# Substitutions in a nanobody against a Dendrobium phytocyanin domain

The nanobody covers a surface made mostly of loops on a phytocyanin domain-containing protein from Dendrobium. This patch combines exposed aromatic rings with acidic side chains and the edge of a helix. All structures and effects on binding described here come from computer prediction, not from experiments.

Target sequence: MAQQRLWVALLVILLLKSKPTESNHYVVGDNEGWTYGVSSWPKGKVFYHNNVLVCMYEAVFNYQAGFHNVVRVNRHEYETCQPNPNSKTYDSGHDELRLKRGMNYFICSVPGHCHDGGMNISINAL

Starting nanobody: QVQLVESGGGLVQAEGSLRLSCLVSGDDYNLAAMGWYRQAPGKQREFVARIIWNGSTTYADSVRGRFTISKDNSKKTLYLQMGSLQPEDTAVYYCRLLGRGDYWGQGTQVTVSS

Residues are numbered sequentially along each chain, not by an antibody scheme. At the start, CDR1 lies against the target's Tyr36, Gln64 and Phe67. CDR2 reaches Glu32, Thr35, Tyr36 and Asp116, while CDR3 spans from Tyr36 and Phe67 to the helical His113 and Asp116. Each round alters the reference, meaning the best design so far. Substitutions are always in the binder.

## Round 1: Arg100→Tyr

Arg100, in CDR3, rests against the target's Gly66 and Phe67. With tyrosine, predicted binding is sharply reduced, and no reliable pose emerges. Arginine's flexible, charged side chain may suit this loop better than a rigid ring.

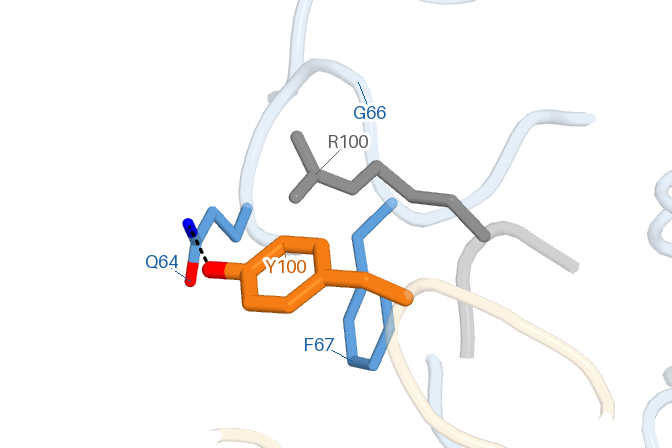
Arg100→Tyr near Gln64, Gly66 and Phe67, with the old side chain gray, the new one orange and target residues blue. Throughout, dashed lines are the polar contacts of just the one model drawn; the text goes by what most predictions agree on, which may be fewer bonds.

## Round 2: Leu31→Ile + Leu98→Met

Leu31, in CDR1, touches the target's Gln64 and Phe67. Leu98, in CDR3, packs against the target's Tyr36, Gly112 and Asp116, and its backbone hydrogen-bonds to Tyr36. The pair greatly reduces predicted binding and leaves the complex uncertain. Both substitutions stay hydrophobic, so shape may matter, but their effects cannot be separated here.

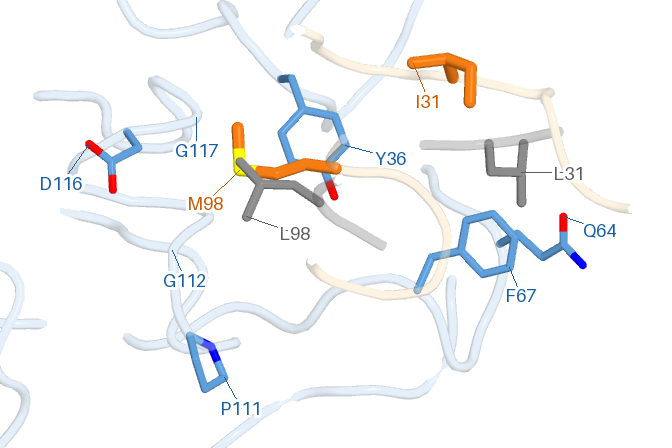
Leu31→Ile + Leu98→Met with target residues including Tyr36, Gln64, Phe67 and Asp116.

## Round 3: Leu31→Ile

Now only the leucine facing the target's Gln64 and Phe67 changes. Predicted binding is again strongly reduced, with no dependable pose. Isoleucine has the same volume but branches closer to the backbone, which probably spoils the fit.

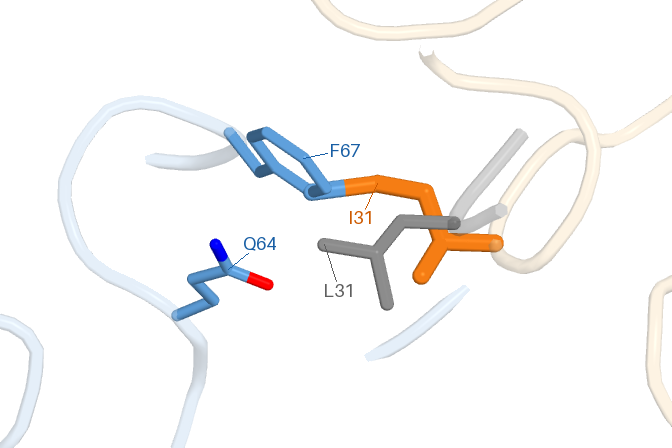
Leu31→Ile beside the target's Gln64 and Phe67.

## Round 4: Asp28→Thr + Asn30→Asp

In CDR1, Asp28 lies against the target's Phe67, whereas Asn30 has no lasting contact. Predicted binding is reduced, and the nanobody cannot be placed with confidence. Moving the negative charge along the loop might disturb it, though either substitution could be responsible.

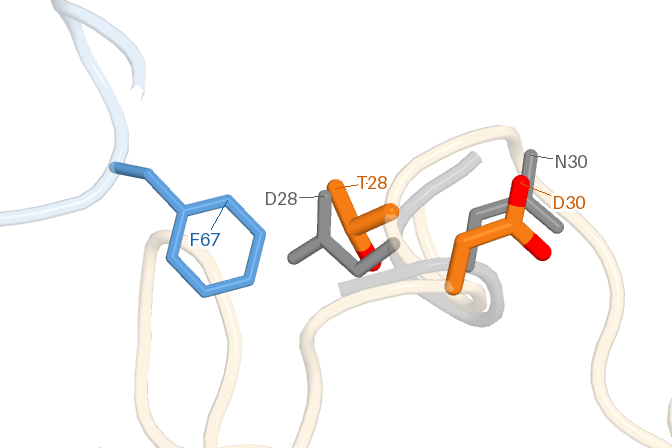
Asp28→Thr + Asn30→Asp with the target's Phe67.

## Round 5: Gly99→Ala

The backbone of Gly99, in CDR3, hydrogen-bonds to the target's His113. Adding a methyl group reduces predicted binding severely, and no convincing complex forms. Glycine needs little room and allows backbone angles that other residues resist, either of which may be necessary here.

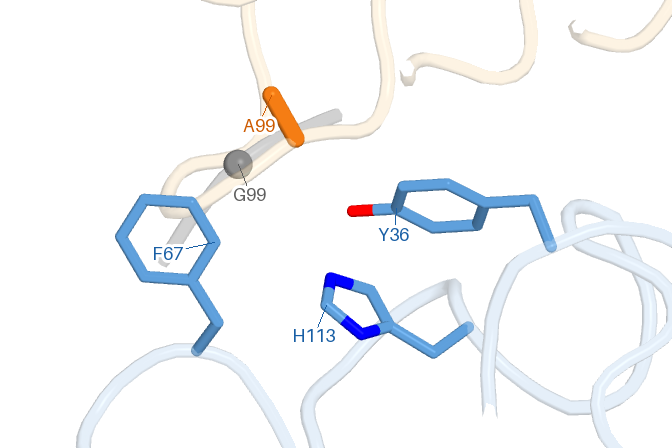
Gly99→Ala near the target's Tyr36, Phe67 and His113.

## Round 6: Ala33→Leu

Ala33, in CDR1, sits against the target's Tyr36. Predicted binding is improved, and this design becomes the reference. Leu33 keeps the Tyr36 contact, and the binder's Leu98 now also packs against the target's His113. The larger hydrophobic side chain probably fills space beside the ring and may help seat CDR3.

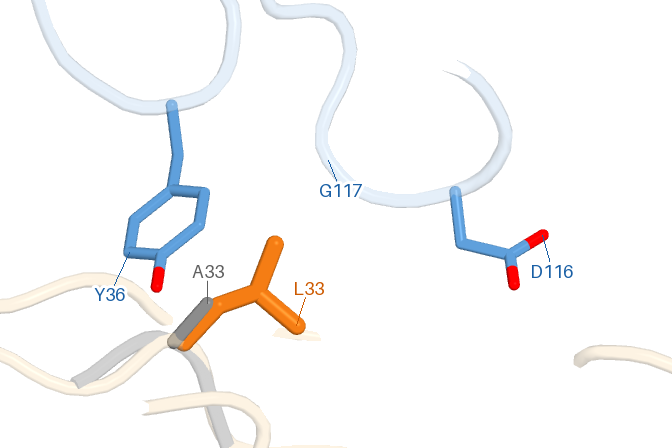
Ala33→Leu near the target's Tyr36, Asp116 and Gly117.

## Round 7: Asp28→Phe

Asp28 still touches the target's Phe67. A phenylalanine in its place reduces predicted binding. The new ring finds no steady partner, although the binder's Arg100 gains a hydrogen bond to the target's Gly66 backbone. An exposed hydrophobic group may suit this spot less well than an acid.

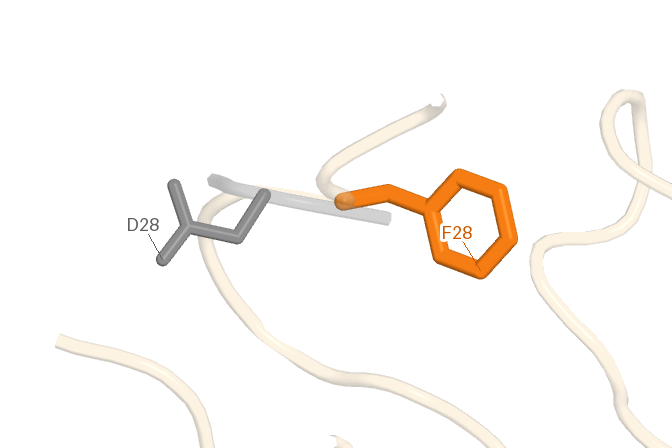
Asp28→Phe, with the old binder overlaid on the new pose and no target residue near enough to draw.

## Round 8: Asp28→Tyr + Arg96→His

Besides Asp28, next to the target's Phe67, this round replaces Arg96 in CDR3, which packs against the target's Asp116 and forms a salt bridge with it. Predicted binding is greatly reduced. Tyr28 makes no stable contact, and His96 only grazes Asp116, against which the binder's Leu98 now packs. Histidine is shorter and mostly uncharged, so the lost salt bridge is a plausible cause, but Tyr28 may contribute.

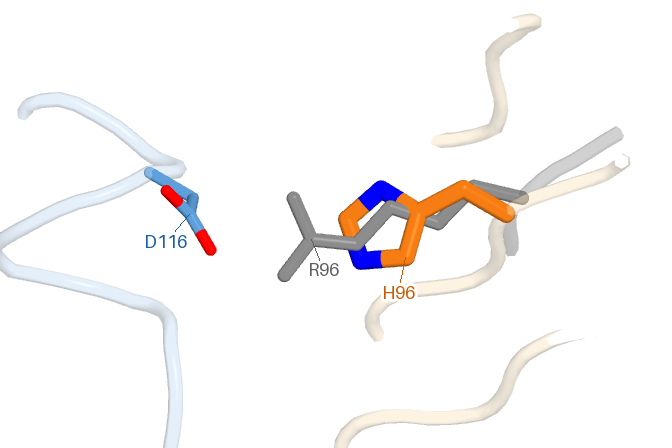
Arg96→His beside the target's Asp116.

## Round 9: Leu98→Met

In the reference, Leu98 nestles among the target's Tyr36, Gly112 and His113, with its backbone bonded to Tyr36. Methionine alone causes a large reduction in predicted binding, leaving no trustworthy pose. Leucine's compact, forked shape seems to fit this spot better than a flexible, unbranched chain.

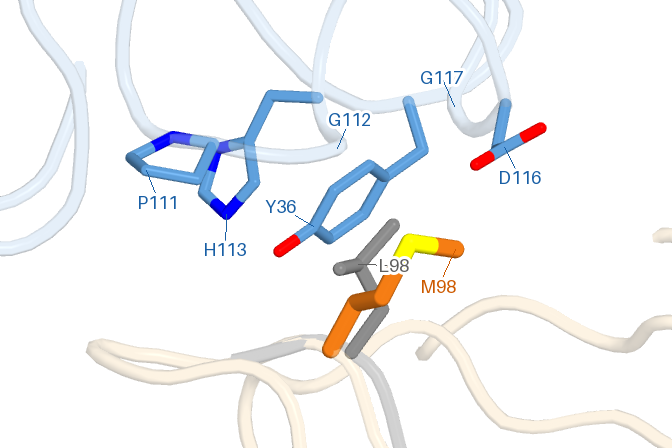
Leu98→Met among target residues including Tyr36, Gly112, His113 and Asp116.

## Round 10: Arg100→Tyr

This substitution returns with Leu33 present, where Arg100 leans on the target's Phe67. Once more, predicted binding is heavily reduced. Tyr100 hydrogen-bonds to the target's Gln64 and packs against Gly66 and Phe67, but the binder's Asp28 loses its packing on Phe67, and Arg96 its packing on Asp116. The ring may gain local contacts at the cost of the wider fit.

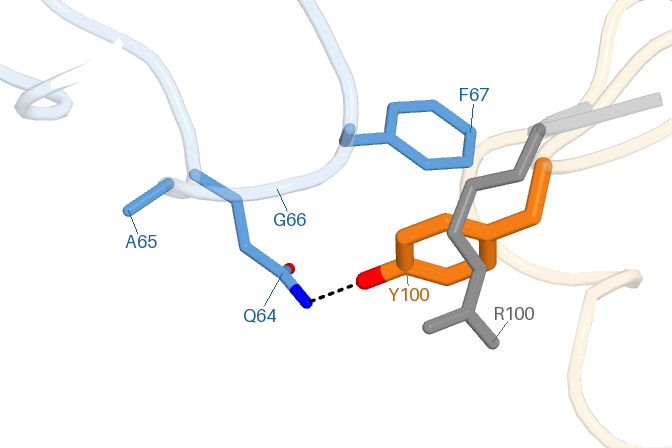
Arg100→Tyr beside the target's Gln64, Ala65, Gly66 and Phe67.

## Round 11: Asp28→Glu + Ser56→Arg

Asp28 contacts the target's Phe67, while Ser56, in CDR2, has no regular partner. Together the substitutions improve predicted binding, and both join Leu33 in the reference. Glu28 stays acidic but makes no steady contact, and Arg56 forms a salt bridge with the target's Glu32. That charge pairing is the likelier explanation, although neither substitution is tested alone.

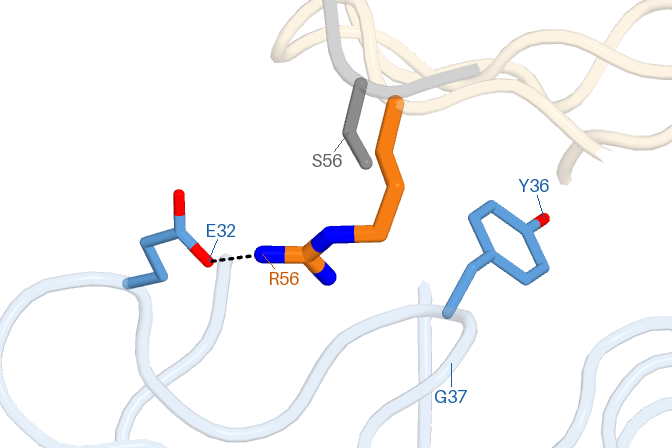
Ser56→Arg near the target's Glu32, Tyr36 and Gly37.

## Round 12: Arg50→Tyr

Arg50, in CDR2, initially hydrogen-bonded to the target's Asp116 backbone but only brushes that residue in the reference. Tyrosine gives improved predicted binding and is carried forward. Tyr50 lightly touches the target's Gly37 and Asp116, while the binder's Trp53 loses packing against the target's Glu32. These contacts do not explain the gain.

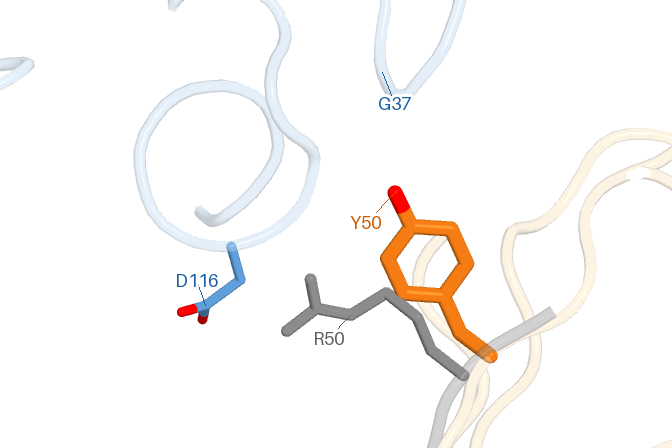
Arg50→Tyr near the target's Gly37 and Asp116.

## Round 13: Tyr50→Leu + Arg96→Asn

Tyr50 skims the target's Gly37 and Asp116, and Arg96 holds the salt bridge to Asp116. With both replaced, predicted binding is far reduced and the pose becomes unreliable. Neutral asparagine cannot form a salt bridge, which echoes round 8, but again a second substitution clouds the cause.

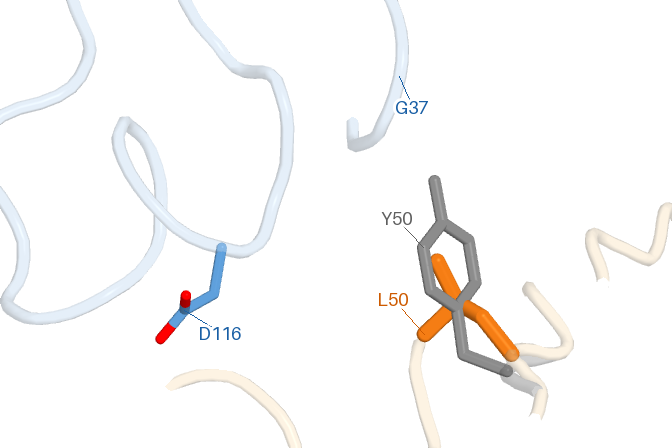
Tyr50→Leu near the target's Gly37 and Asp116, with the variant overlaid on the earlier pose.

## Round 14: Gly55→Asp

Gly55, in CDR2, has no consistent contact with the target. Predicted binding is essentially unchanged, so the reference keeps glycine. Asp55 finds no partner either, suggesting that it faces solvent.

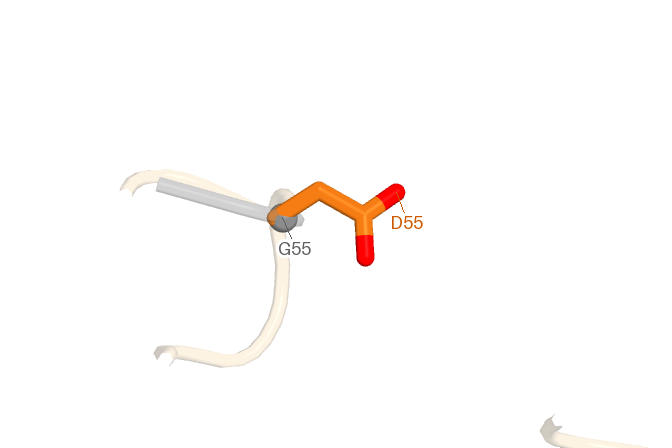
Gly55→Asp, with no target residue close enough to show.

## Round 15: Leu98→Tyr + Arg100→Met

Leu98 engages the target's Tyr36, Gly112 and His113, and Arg100 rests on Phe67. The result is a steep reduction in predicted binding, without a credible pose. Tyrosine may crowd the leucine's site, and methionine removes a positive charge; either or both could matter.

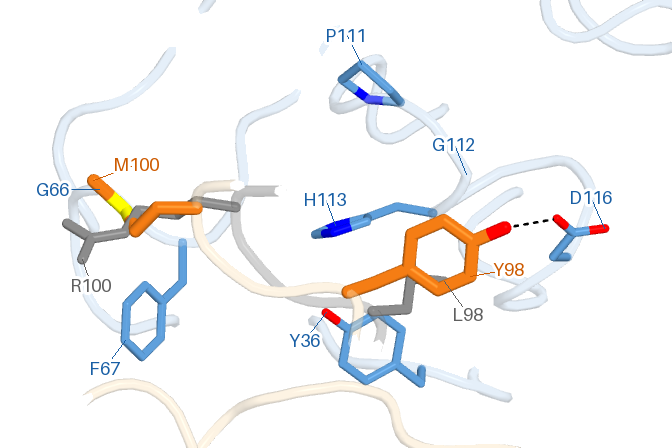
Leu98→Tyr + Arg100→Met with target residues including Tyr36, Phe67, Gly112 and His113.

## Round 16: Leu31→Met + Leu33→Gly

Leu31 packs against the target's Gln64 and Phe67, and Leu33 against Tyr36. Predicted binding is drastically reduced, and the nanobody's placement is uncertain. Glycine removes the bulk that helped in round 6, while methionine reshapes a position that proved sensitive in round 3, so both may contribute.

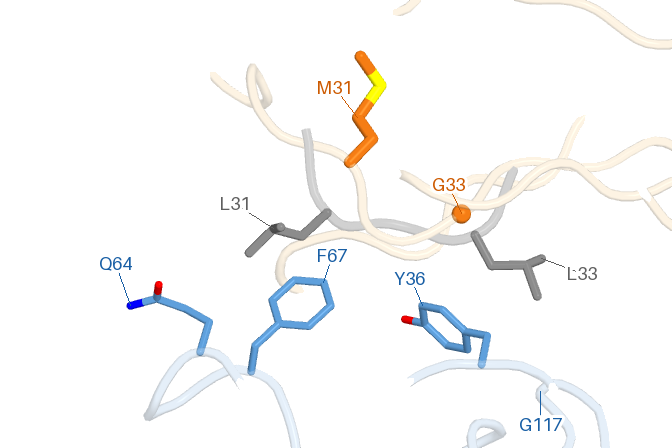
Leu31→Met + Leu33→Gly near the target's Tyr36, Gln64 and Phe67, with the variant overlaid on the earlier pose.

## What this target wants from a binder

The best design is the reference from round 12, carrying Asp28→Glu + Ala33→Leu + Arg50→Tyr + Ser56→Arg. Its predicted binding is greatly improved over the start, though confidence in the modelled interface is only moderate.

Final nanobody: QVQLVESGGGLVQAEGSLRLSCLVSGDEYNLALMGWYRQAPGKQREFVAYIIWNGRTTYADSVRGRFTISKDNSKKTLYLQMGSLQPEDTAVYYCRLLGRGDYWGQGTQVTVSS

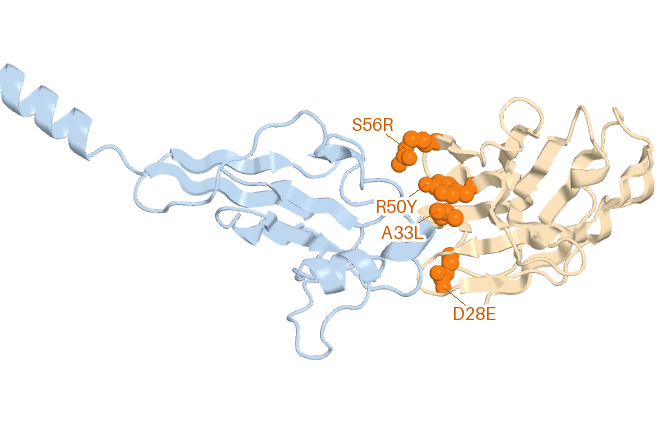
The final complex, with the target pale blue, the binder pale orange and the substituted side chains as orange spheres.

The predictions favor well-fitted hydrophobic side chains around the target's aromatic rings. The binder's Leu33, Ile52 and Leu98 gather around Tyr36, while Leu31 and Arg100 cover Phe67. Gly99 appears to give CDR3 the room or flexibility to hydrogen-bond to the target's His113.

They also favor positive charges opposite the target's acids: Arg96 for Asp116, and probably Arg56 for Glu32. In the final model, Arg56 also hydrogen-bonds to the target's Tyr36 backbone. The binder's Trp53 and Asn54, never varied, hydrogen-bond to Thr35 and Glu32 respectively. Tyrosine is preferred to arginine at binder position 50 for unclear reasons, and position 55 accepts aspartate without benefit.

The predictions argue against reshaping Leu31 or Leu98, even conservatively, against adding a side chain at Gly99, and against aromatic replacements for the acid at 28 or the arginine at 100. Replacing Arg96 also looks risky, although that evidence comes only from paired substitutions.